Reshaping an antibody against a bacterial peroxiredoxin

The surface this antibody covers brings together the target's N-terminal loop, a stretch of strand with its neighbouring loops, and the C-terminal helix. The target is a bacterial thioredoxin-dependent peroxiredoxin, and the binder is an Fv, a pair of heavy-chain and light-chain variable domains.

Target sequence: MLQIGDQAPDFTLKTTTGDSFRLSEQRGQRAIVLYFYPKDDTPGCTAEACSFRDQYQDFQDLGAEVVGVSSDSEASHQKFTQKHRLPFPLLADVGGQVRKLYEVPRALLGLLPGRVTFVIDKEGMIRYIFNSMNRATDHVETAKKVLAELNQA

Starting binder: VH: EVQLVESGGGVVQPGRSLRLSCAASGFGSGSYQDHWVRQAPGKGLEWVAVISKNGDNIYYADSVKGRFTISRDNSKSTLYLQMNNLRAEDTAVYYCAREEIVEVPDSSGYLQSIFYWGQGTLVTVSS VL: QSVLTQPPSVSAAPGQKVTISCSGSSSNIGLFGVSWYQQLPGTAPKLLIYDNSNRPSGIPDRFSGSKSGTSATLGITGLQTGDEADYYCGTWDLRLFGEVFGGGTKLTVL

This is the structural model for those sequences.
Amino acid sequence: MLQIGDQAPDFTLKTTTGDSFRLSEQRGQRAIVLYFYPKDDTPGCTAEACSFRDQYQDFQDLGAEVVGVSSDSEASHQKFTQKHRLPFPLLADVGGQVRKLYEVPRALLGLLPGRVTFVIDKEGMIRYIFNSMNRATDHVETAKKVLAELNQA
Amino acid sequence: EVQLVESGGGVVQPGRSLRLSCAASGFGSGSYQDHWVRQAPGKGLEWVAVISKNGDNIYYADSVKGRFTISRDNSKSTLYLQMNNLRAEDTAVYYCAREEIVEVPDSSGYLQSIFYWGQGTLVTVSS
Amino acid sequence: QSVLTQPPSVSAAPGQKVTISCSGSSSNIGLFGVSWYQQLPGTAPKLLIYDNSNRPSGIPDRFSGSKSGTSATLGITGLQTGDEADYYCGTWDLRLFGEVFGGGTKLTVL
């Protein structure tokens, strides 16, 4: 199981626009708020994504990019992004290989993919892990608090 | 029954070296990290170092960086602390401790809490 | 100076209740779960509470924990003479990147 202090595992996935996103290419550039969510266009996932959207400038001001990951297709991500005007990429983890690589636990006794946010610093180190299925928007507030604290050094 | 047993403590002069060992037994196959935590006589707990289960991730308290090295040999279920250039301020009971990761519903992250402690080994740094 | 602040001592009679406070900051208690440890005289610490309020197996429910903001509290009800010990709070610190502990609180049961 991944822990705070681990190097974030590298991966490559397709973004909403069909471009490739590779995590290791972000090193030295910015921190990453990498959030895994169960499924596009459900109430909890919509609330989470819209809260990241509404606070996106704060994350940019803190030197971070927001990146969402689910097993939905690129086409589903395109619809979800357009519907809610999301300004950050959603990555298509079809088959769940990156979710497995990150050891994201399942929720509700294994019935659902879990909801987990990793705050990854500019060096690629995992600095915080927030795991909550029910407190969808707290993922956003917690990630901001962590980034703000890291920037005060 | 799970057990952590420290050894290797003793009396040494300042500037000398000492190596502590911690034998682990009875533990299952779960995820964990191992720590050294020390306690000077009559004082509180002071964290020293942590090492991940596979040995890849290691962190030290500032007071011991460059002087102490934490390591492990998983084939022997043994944790080590190499202490070099010892100072009087390093005098303490040294505990090895095992942090386990426990998933709780709706937690604020993966738990990093120390569930198991050894009984400690005394290191005295004195002229 | 310990990173987390605890009162140096507390006392109460058998059967009574005490609380022990632990004060930290936004880089530690404000972000991470708080653990509490009991250290009986001459022994190693033992985990009482993890992740603010959870009890490991074998810890009676008269021990309780809570967190508000950057402060945490250990509660002990039904005090027994066997509860005389030093009590420590501990958590991770984001900025120091390591475990931090309180200075300890000596509990006396009168």

All structures and binding outcomes here come from computation, not measurement. Residues are numbered sequentially along each chain, not by an antibody numbering scheme. Each round makes substitutions in the reference, the best design so far, and the reference stays the same unless they are carried forward.

Problem, round 1. Were the binder to carry heavy-chain P105R + light-chain S26V, how would it fare against the reference?

Solution. Likely better, and both substitutions are carried forward. In CDR-L1, S26 hydrogen-bonds to target E149, whereas V26 rests against helix residues K145 and E149, whose carbon stems may suit a small nonpolar group. In CDR-H3, P105 has no lasting contact and R105 only grazes target N131. Heavy-chain D106 loses a hydrogen bond to the target M133 backbone. Neither substitution can be credited alone.

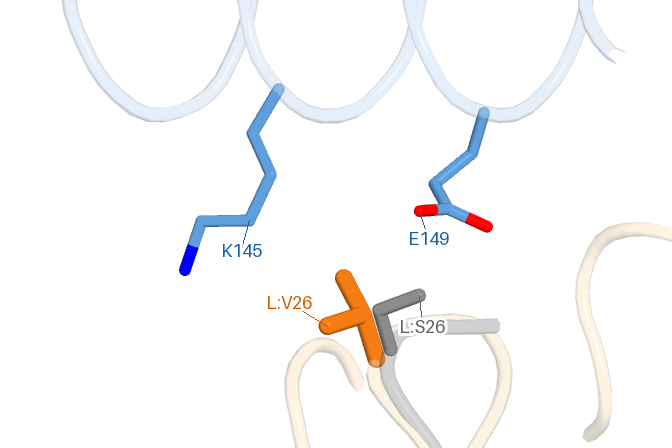
Light-chain S26V beside target K145 and E149, with the old side chain gray, the new one orange and target residues blue. Here and below, any dashes link polar atoms that lie close in one sampled model; the text follows the consensus of the predictions, so the two can differ.

Problem, round 2. How is the heavy-chain S107K variant predicted to bind compared with the reference?

Solution. Far more weakly. S107 in CDR-H3 brushes target F130 and N131. The variant yields no reliable placement on the target, so its contacts are unknown. A long, charged lysine may not fit where serine does.

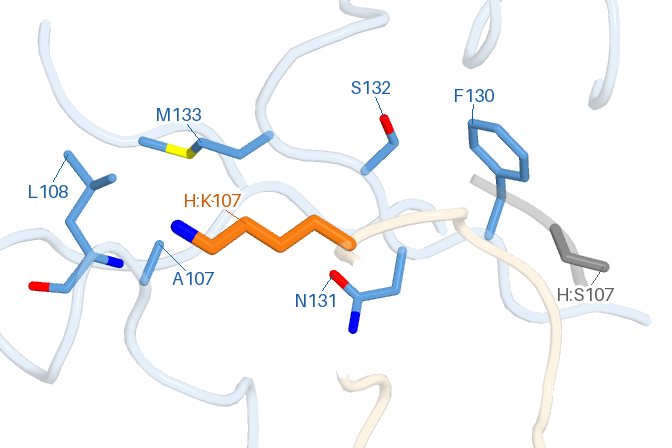
Heavy-chain S107K overlaid on the reference pose, near target F130, N131 and S132.

Problem, round 3. Does heavy-chain Q33G make the predicted association less stable?

Solution. No, predicted stability is about the same. Q33 in CDR-H1 lies against target Q3, and glycine gives up that contact, which appears to contribute little.

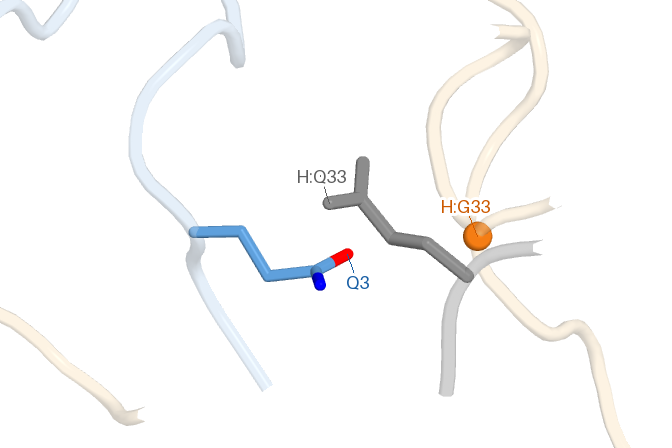
Heavy-chain Q33G beside target Q3.

Problem, round 4. How would a binder carrying heavy-chain Y59Q + D106N + Y110D and light-chain G30P fare?

Solution. Likely far worse than the reference. Y59 in CDR-H2 hydrogen-bonds to the target G5 backbone and lies against G5 and M125. D106 bonds to target S132 and pairs backbones with N131, while Y110 and G30 skim target I129 and K145, respectively. The variant has no dependable pose. Losing two aromatic rings or stiffening CDR-L1 with proline could each be responsible.

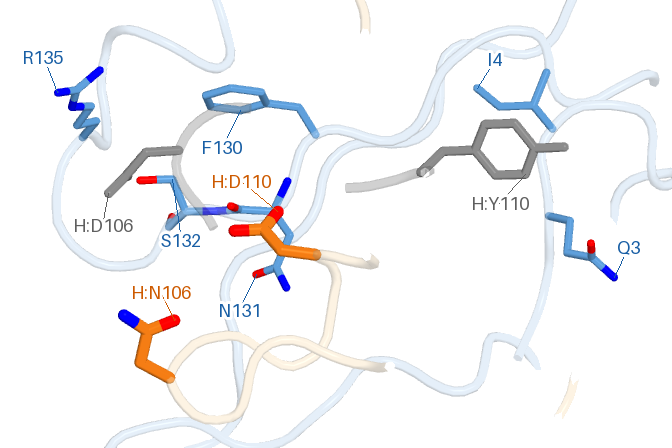
Heavy-chain Y110D and D106N overlaid on the reference pose, near target I4, N131, S132 and R135.

Problem, round 5. How is the variant with heavy-chain R105W + Y110L and light-chain F32H + R95S expected to bind?

Solution. Far more weakly than the reference. F32 in CDR-L1 covers target I4 and Y128, and R95 in CDR-L3 meets target E149 and hydrogen-bonds to Q152. R105 and Y110 make only glancing contacts. The model cannot place this variant with confidence. The more polar histidine may suit the greasy I4 and Y128 patch poorly, but no single cause is isolated.

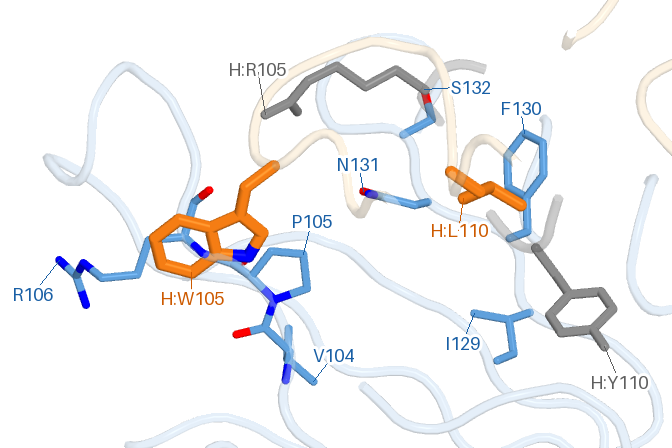
Heavy-chain Y110L and R105W overlaid on the reference pose, near target P105, I129 and N131.

Problem, round 6. Does heavy-chain Q33R + N57D make the modelled association less stable?

Solution. Yes, it is predicted to be less stable. R33 keeps the contact with target Q3 and adds a hydrogen bond to the I4 backbone. In CDR-H2, however, N57 hydrogen-bonds to target D6, and D57 puts a negative charge against that acid instead. Repulsion is a plausible cause, though the substitutions are not tested apart.

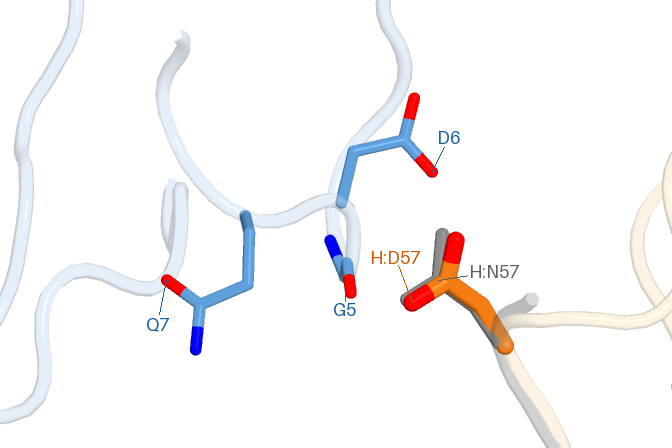
Heavy-chain N57D beside target G5, D6 and Q7.

Problem, round 7. Were the binder to carry heavy-chain R105P + Y110R, how would it fare?

Solution. Likely far worse than the reference. R105 and Y110 only brush target N131 and I129, and the variant finds no convincing pose. The starting binder docks with proline at 105, so suspicion falls on Y110R. The slight contact does not explain the loss; the tyrosine may help shape CDR-H3.

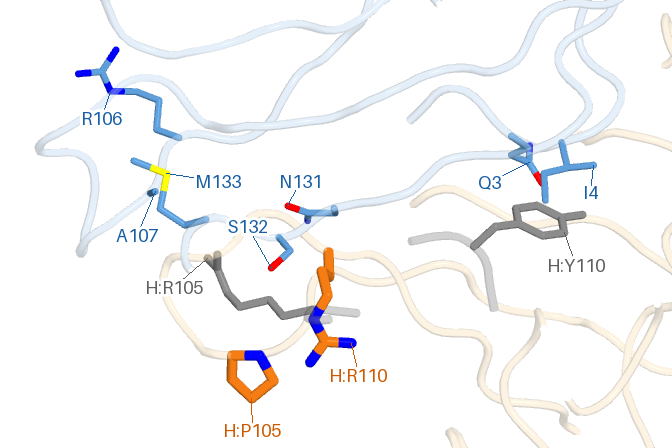
Heavy-chain Y110R and R105P overlaid on the reference pose, near target I4, R106 and N131.

Problem, round 8. How is the variant with heavy-chain E103I + D106I and light-chain S27D + L94N predicted to bind?

Solution. Far more weakly than the reference. L94 in CDR-L3 nestles among target R127, V146, E149 and L150, its backbone bonded to R127, and S27 skims E149. In CDR-H3, E103 touches target P105 and bonds to N131, while D106 bonds to N131 and S132. No trustworthy pose emerges. Possible causes include polar asparagine in a largely nonpolar niche, a new acid near target E149, and lost side-chain hydrogen bonds.

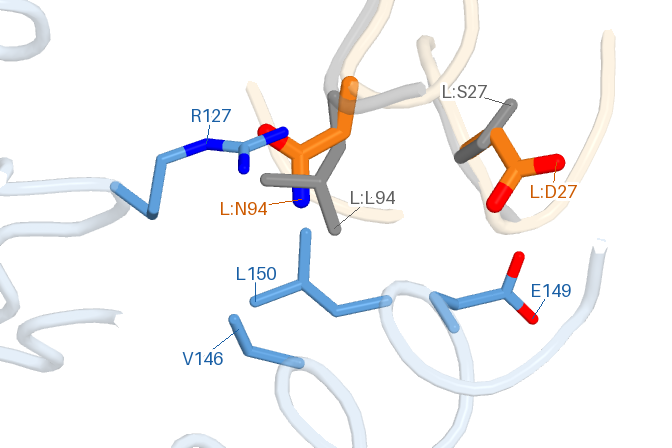
Light-chain L94N and S27D overlaid on the reference pose, near target R127, V146, E149 and L150.

Problem, round 9. Does heavy-chain N57T with light-chain R95S + F97K make the computed association less stable?

Solution. Yes, it is predicted to be far less stable. F97 in CDR-L3 spreads over target I4, G5, M125 and R127, while N57 and R95 hydrogen-bond to target D6 and Q152, respectively. The variant's position on the target is unresolved. Lysine would replace a flat nonpolar ring with a positive charge near target R127, which may hurt, but the other substitutions could share the blame.

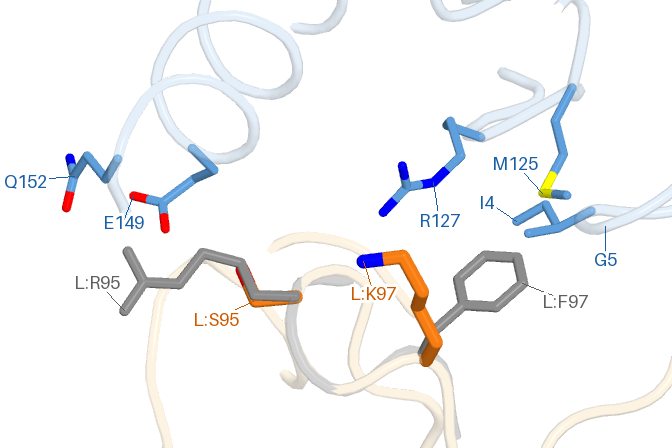
Light-chain F97K and R95S overlaid on the reference pose, near target M125, R127, E149 and Q152.

Problem, round 10. How would a binder carrying heavy-chain S31F fare?

Solution. Likely far worse than the reference. S31 in CDR-H1 hydrogen-bonds to the backbone of target M1. Phenylalanine has no hydroxyl for that bond and may crowd the target's N-terminus, though the modelled pose is too uncertain to show this.

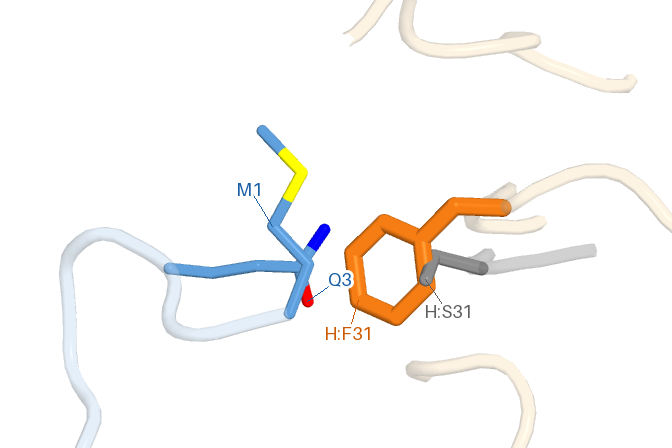
Heavy-chain S31F beside target M1 and Q3.

Problem, round 11. How is the heavy-chain E103F variant expected to bind?

Solution. About as well as the reference. E103 leans on target P105 and hydrogen-bonds to N131, whereas F103 makes no persistent contact. Those interactions seem dispensable, which also makes E103I a weaker suspect in round 8.

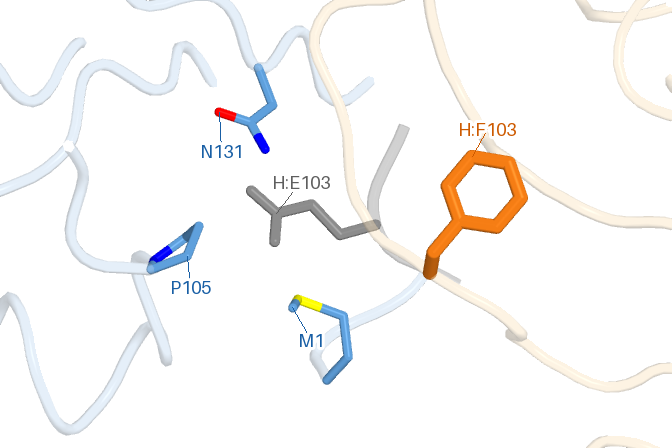
Heavy-chain E103F with target M1, P105 and N131.

Problem, round 12. Does heavy-chain S31V make the predicted association less stable?

Solution. Yes, predicted stability falls. Valine sits against target M1 and Q3 but gives up serine's hydrogen bond to the M1 backbone. Together with the larger loss for phenylalanine, this suggests that the position prefers a small, polar side chain.

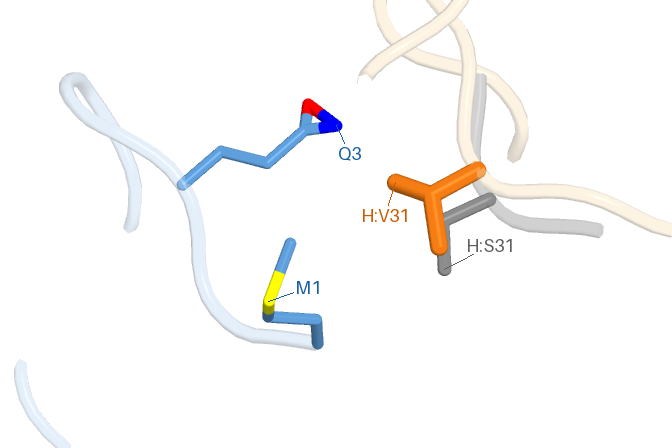
Heavy-chain S31V beside target M1 and Q3.

Problem, round 13. Were the binder to carry heavy-chain S52R and light-chain W92Y + F97L, how would it fare?

Solution. Likely better than the reference, and all three are carried forward. S52 in CDR-H2 has no regular contact, while R52 hydrogen-bonds to target Q3 and forms a salt bridge with D6. In CDR-L3, Y92 settles against target I4, which W92 only grazes, but L97 keeps just a faint touch on R127 from the broad contact of F97. Heavy-chain Q33, N57 and Y59 lose interactions with target Q3, D6 and G5, respectively. The charge pairing and closer packing may outweigh these losses, though neither is isolated.

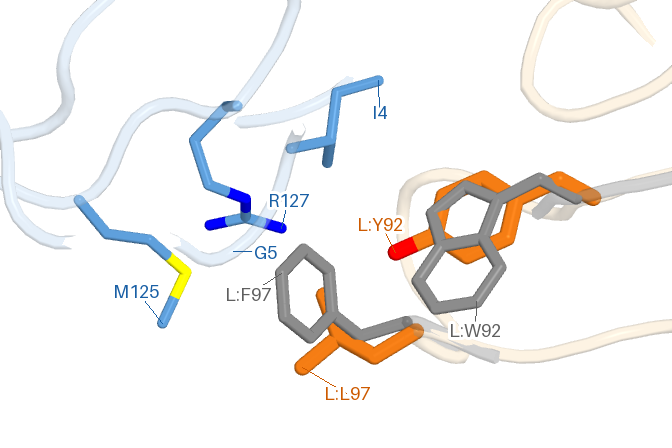
Light-chain F97L and W92Y with target I4, G5, M125 and R127.

Problem, round 14. How is the light-chain L97W variant predicted to bind?

Solution. More tightly than the reference, so W97 is carried forward. Where leucine hardly reaches target R127, tryptophan covers G5, M125 and R127. Heavy-chain Y59 regains its bond to the target G5 backbone, and heavy-chain D106 now rests against target R135. This single substitution earns the credit, probably because a broad ring lies well against methionine and arginine side chains.

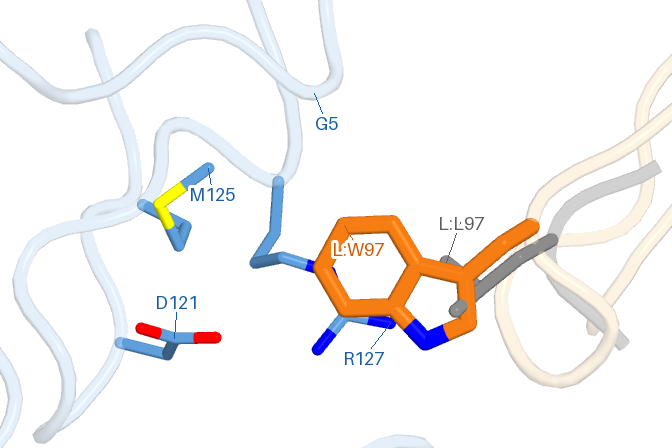
Light-chain L97W with target G5, D121, M125 and R127.

Problem, round 15. Does light-chain L31F make the modelled association less stable?

Solution. Yes, it is predicted to be less stable. L31 in CDR-L1 fits among target Y128, K145 and V146, with a backbone hydrogen bond to Y128. F31 keeps all this and reaches E149, and heavy-chain N57 regains target D6. Yet heavy-chain D106, S108 and Y110 lose packing against target R135, Y128 and I129, respectively. The larger ring may shift the binder enough to loosen CDR-H3.

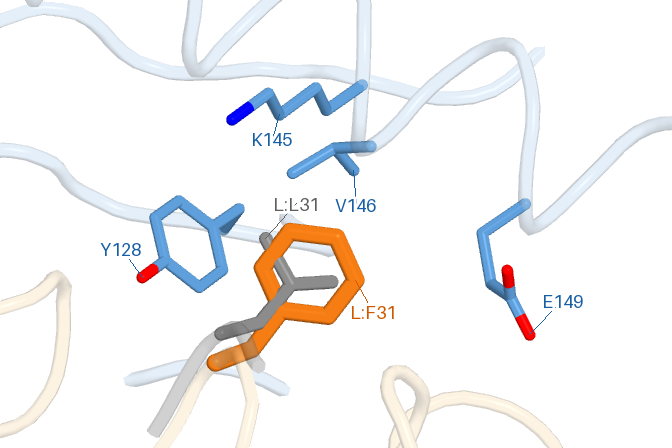
Light-chain L31F among target Y128, K145, V146 and E149.

Problem, round 16. How would a binder carrying heavy-chain E99S + F115Y and light-chain R95V + E99R fare?

Solution. Likely better than the reference, and all four are carried forward. R95 forms a salt bridge with target E149 and hydrogen-bonds to its backbone and to Q152, whereas V95 simply rests on A153. The other three positions lack steady target contact before and after. Heavy-chain N57 gains bonds to target D6 and the I4 backbone, while heavy-chain S108 and light-chain W97 lose packing on target Y128 and G5, respectively. The contacts do not clearly explain the gain, which could be indirect.

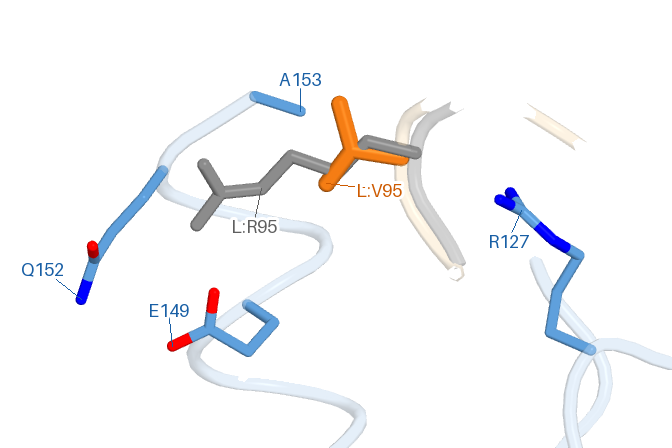
Light-chain R95V with target R127, E149, Q152 and A153.

Problem, round 17. How is the light-chain L31D variant expected to bind?

Solution. Far more weakly than the reference. Aspartate keeps the contacts with target Y128 and forms a salt bridge with K145, but it loses leucine's packing on K145 and V146 and sits near the like charge of E149. Heavy-chain Q33 and R52 gain contacts, while backbone-directed bonds from heavy-chain N57 to target I4 and from D106 to N131 disappear. One salt bridge apparently cannot pay for a charge in this largely nonpolar niche.

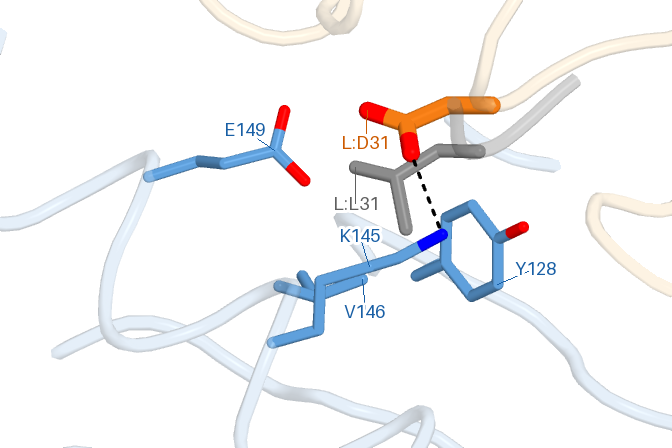
Light-chain L31D among target Y128, K145, V146 and E149.

The best design overall comes from round 16. It differs from the start by heavy-chain S52R + E99S + P105R + F115Y and light-chain S26V + W92Y + R95V + F97W + E99R. It is predicted to bind far better than the starting binder, with a confidently modelled interface.

Final binder: VH: EVQLVESGGGVVQPGRSLRLSCAASGFGSGSYQDHWVRQAPGKGLEWVAVIRKNGDNIYYADSVKGRFTISRDNSKSTLYLQMNNLRAEDTAVYYCARSEIVEVRDSSGYLQSIYYWGQGTLVTVSS VL: QSVLTQPPSVSAAPGQKVTISCSGSVSNIGLFGVSWYQQLPGTAPKLLIYDNSNRPSGIPDRFSGSKSGTSATLGITGLQTGDEADYYCGTYDLVLWGRVFGGGTKLTVL

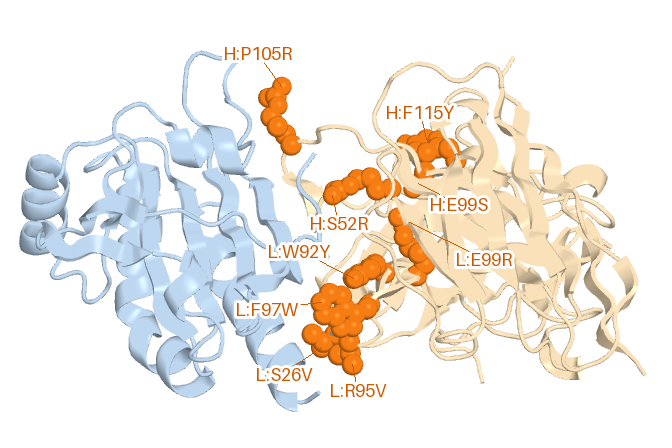
The final complex, with the target pale blue, the binder pale orange and side chains that differ from the start as orange spheres.

Along the target's strand and helix, the predictions favor well-fitted nonpolar side chains from the light chain. Tryptophan at 97 suits target M125 and R127, and leucine at 31 suits Y128, K145 and V146 better than a larger ring or an acid. Light-chain F32 and Y92 on target I4, L94 on V146 and L150, and V26 on K145 and E149 complete this surface, although none is tested alone.

At the target's N-terminus, the predictions favor polar heavy-chain partners: a small hydroxyl at 31, R52 and N57 facing target D6, and Y59 bonding to the G5 backbone. In CDR-H3, they favor keeping serine at 107 and, less directly, D106 and Y110 beside target I129, N131 and S132. Heavy-chain 33 tolerates glycine and 103 tolerates phenylalanine. The modelled results argue against nonpolar bulk at heavy-chain 31, lysine at heavy-chain 107, and new acids near target D6 or E149.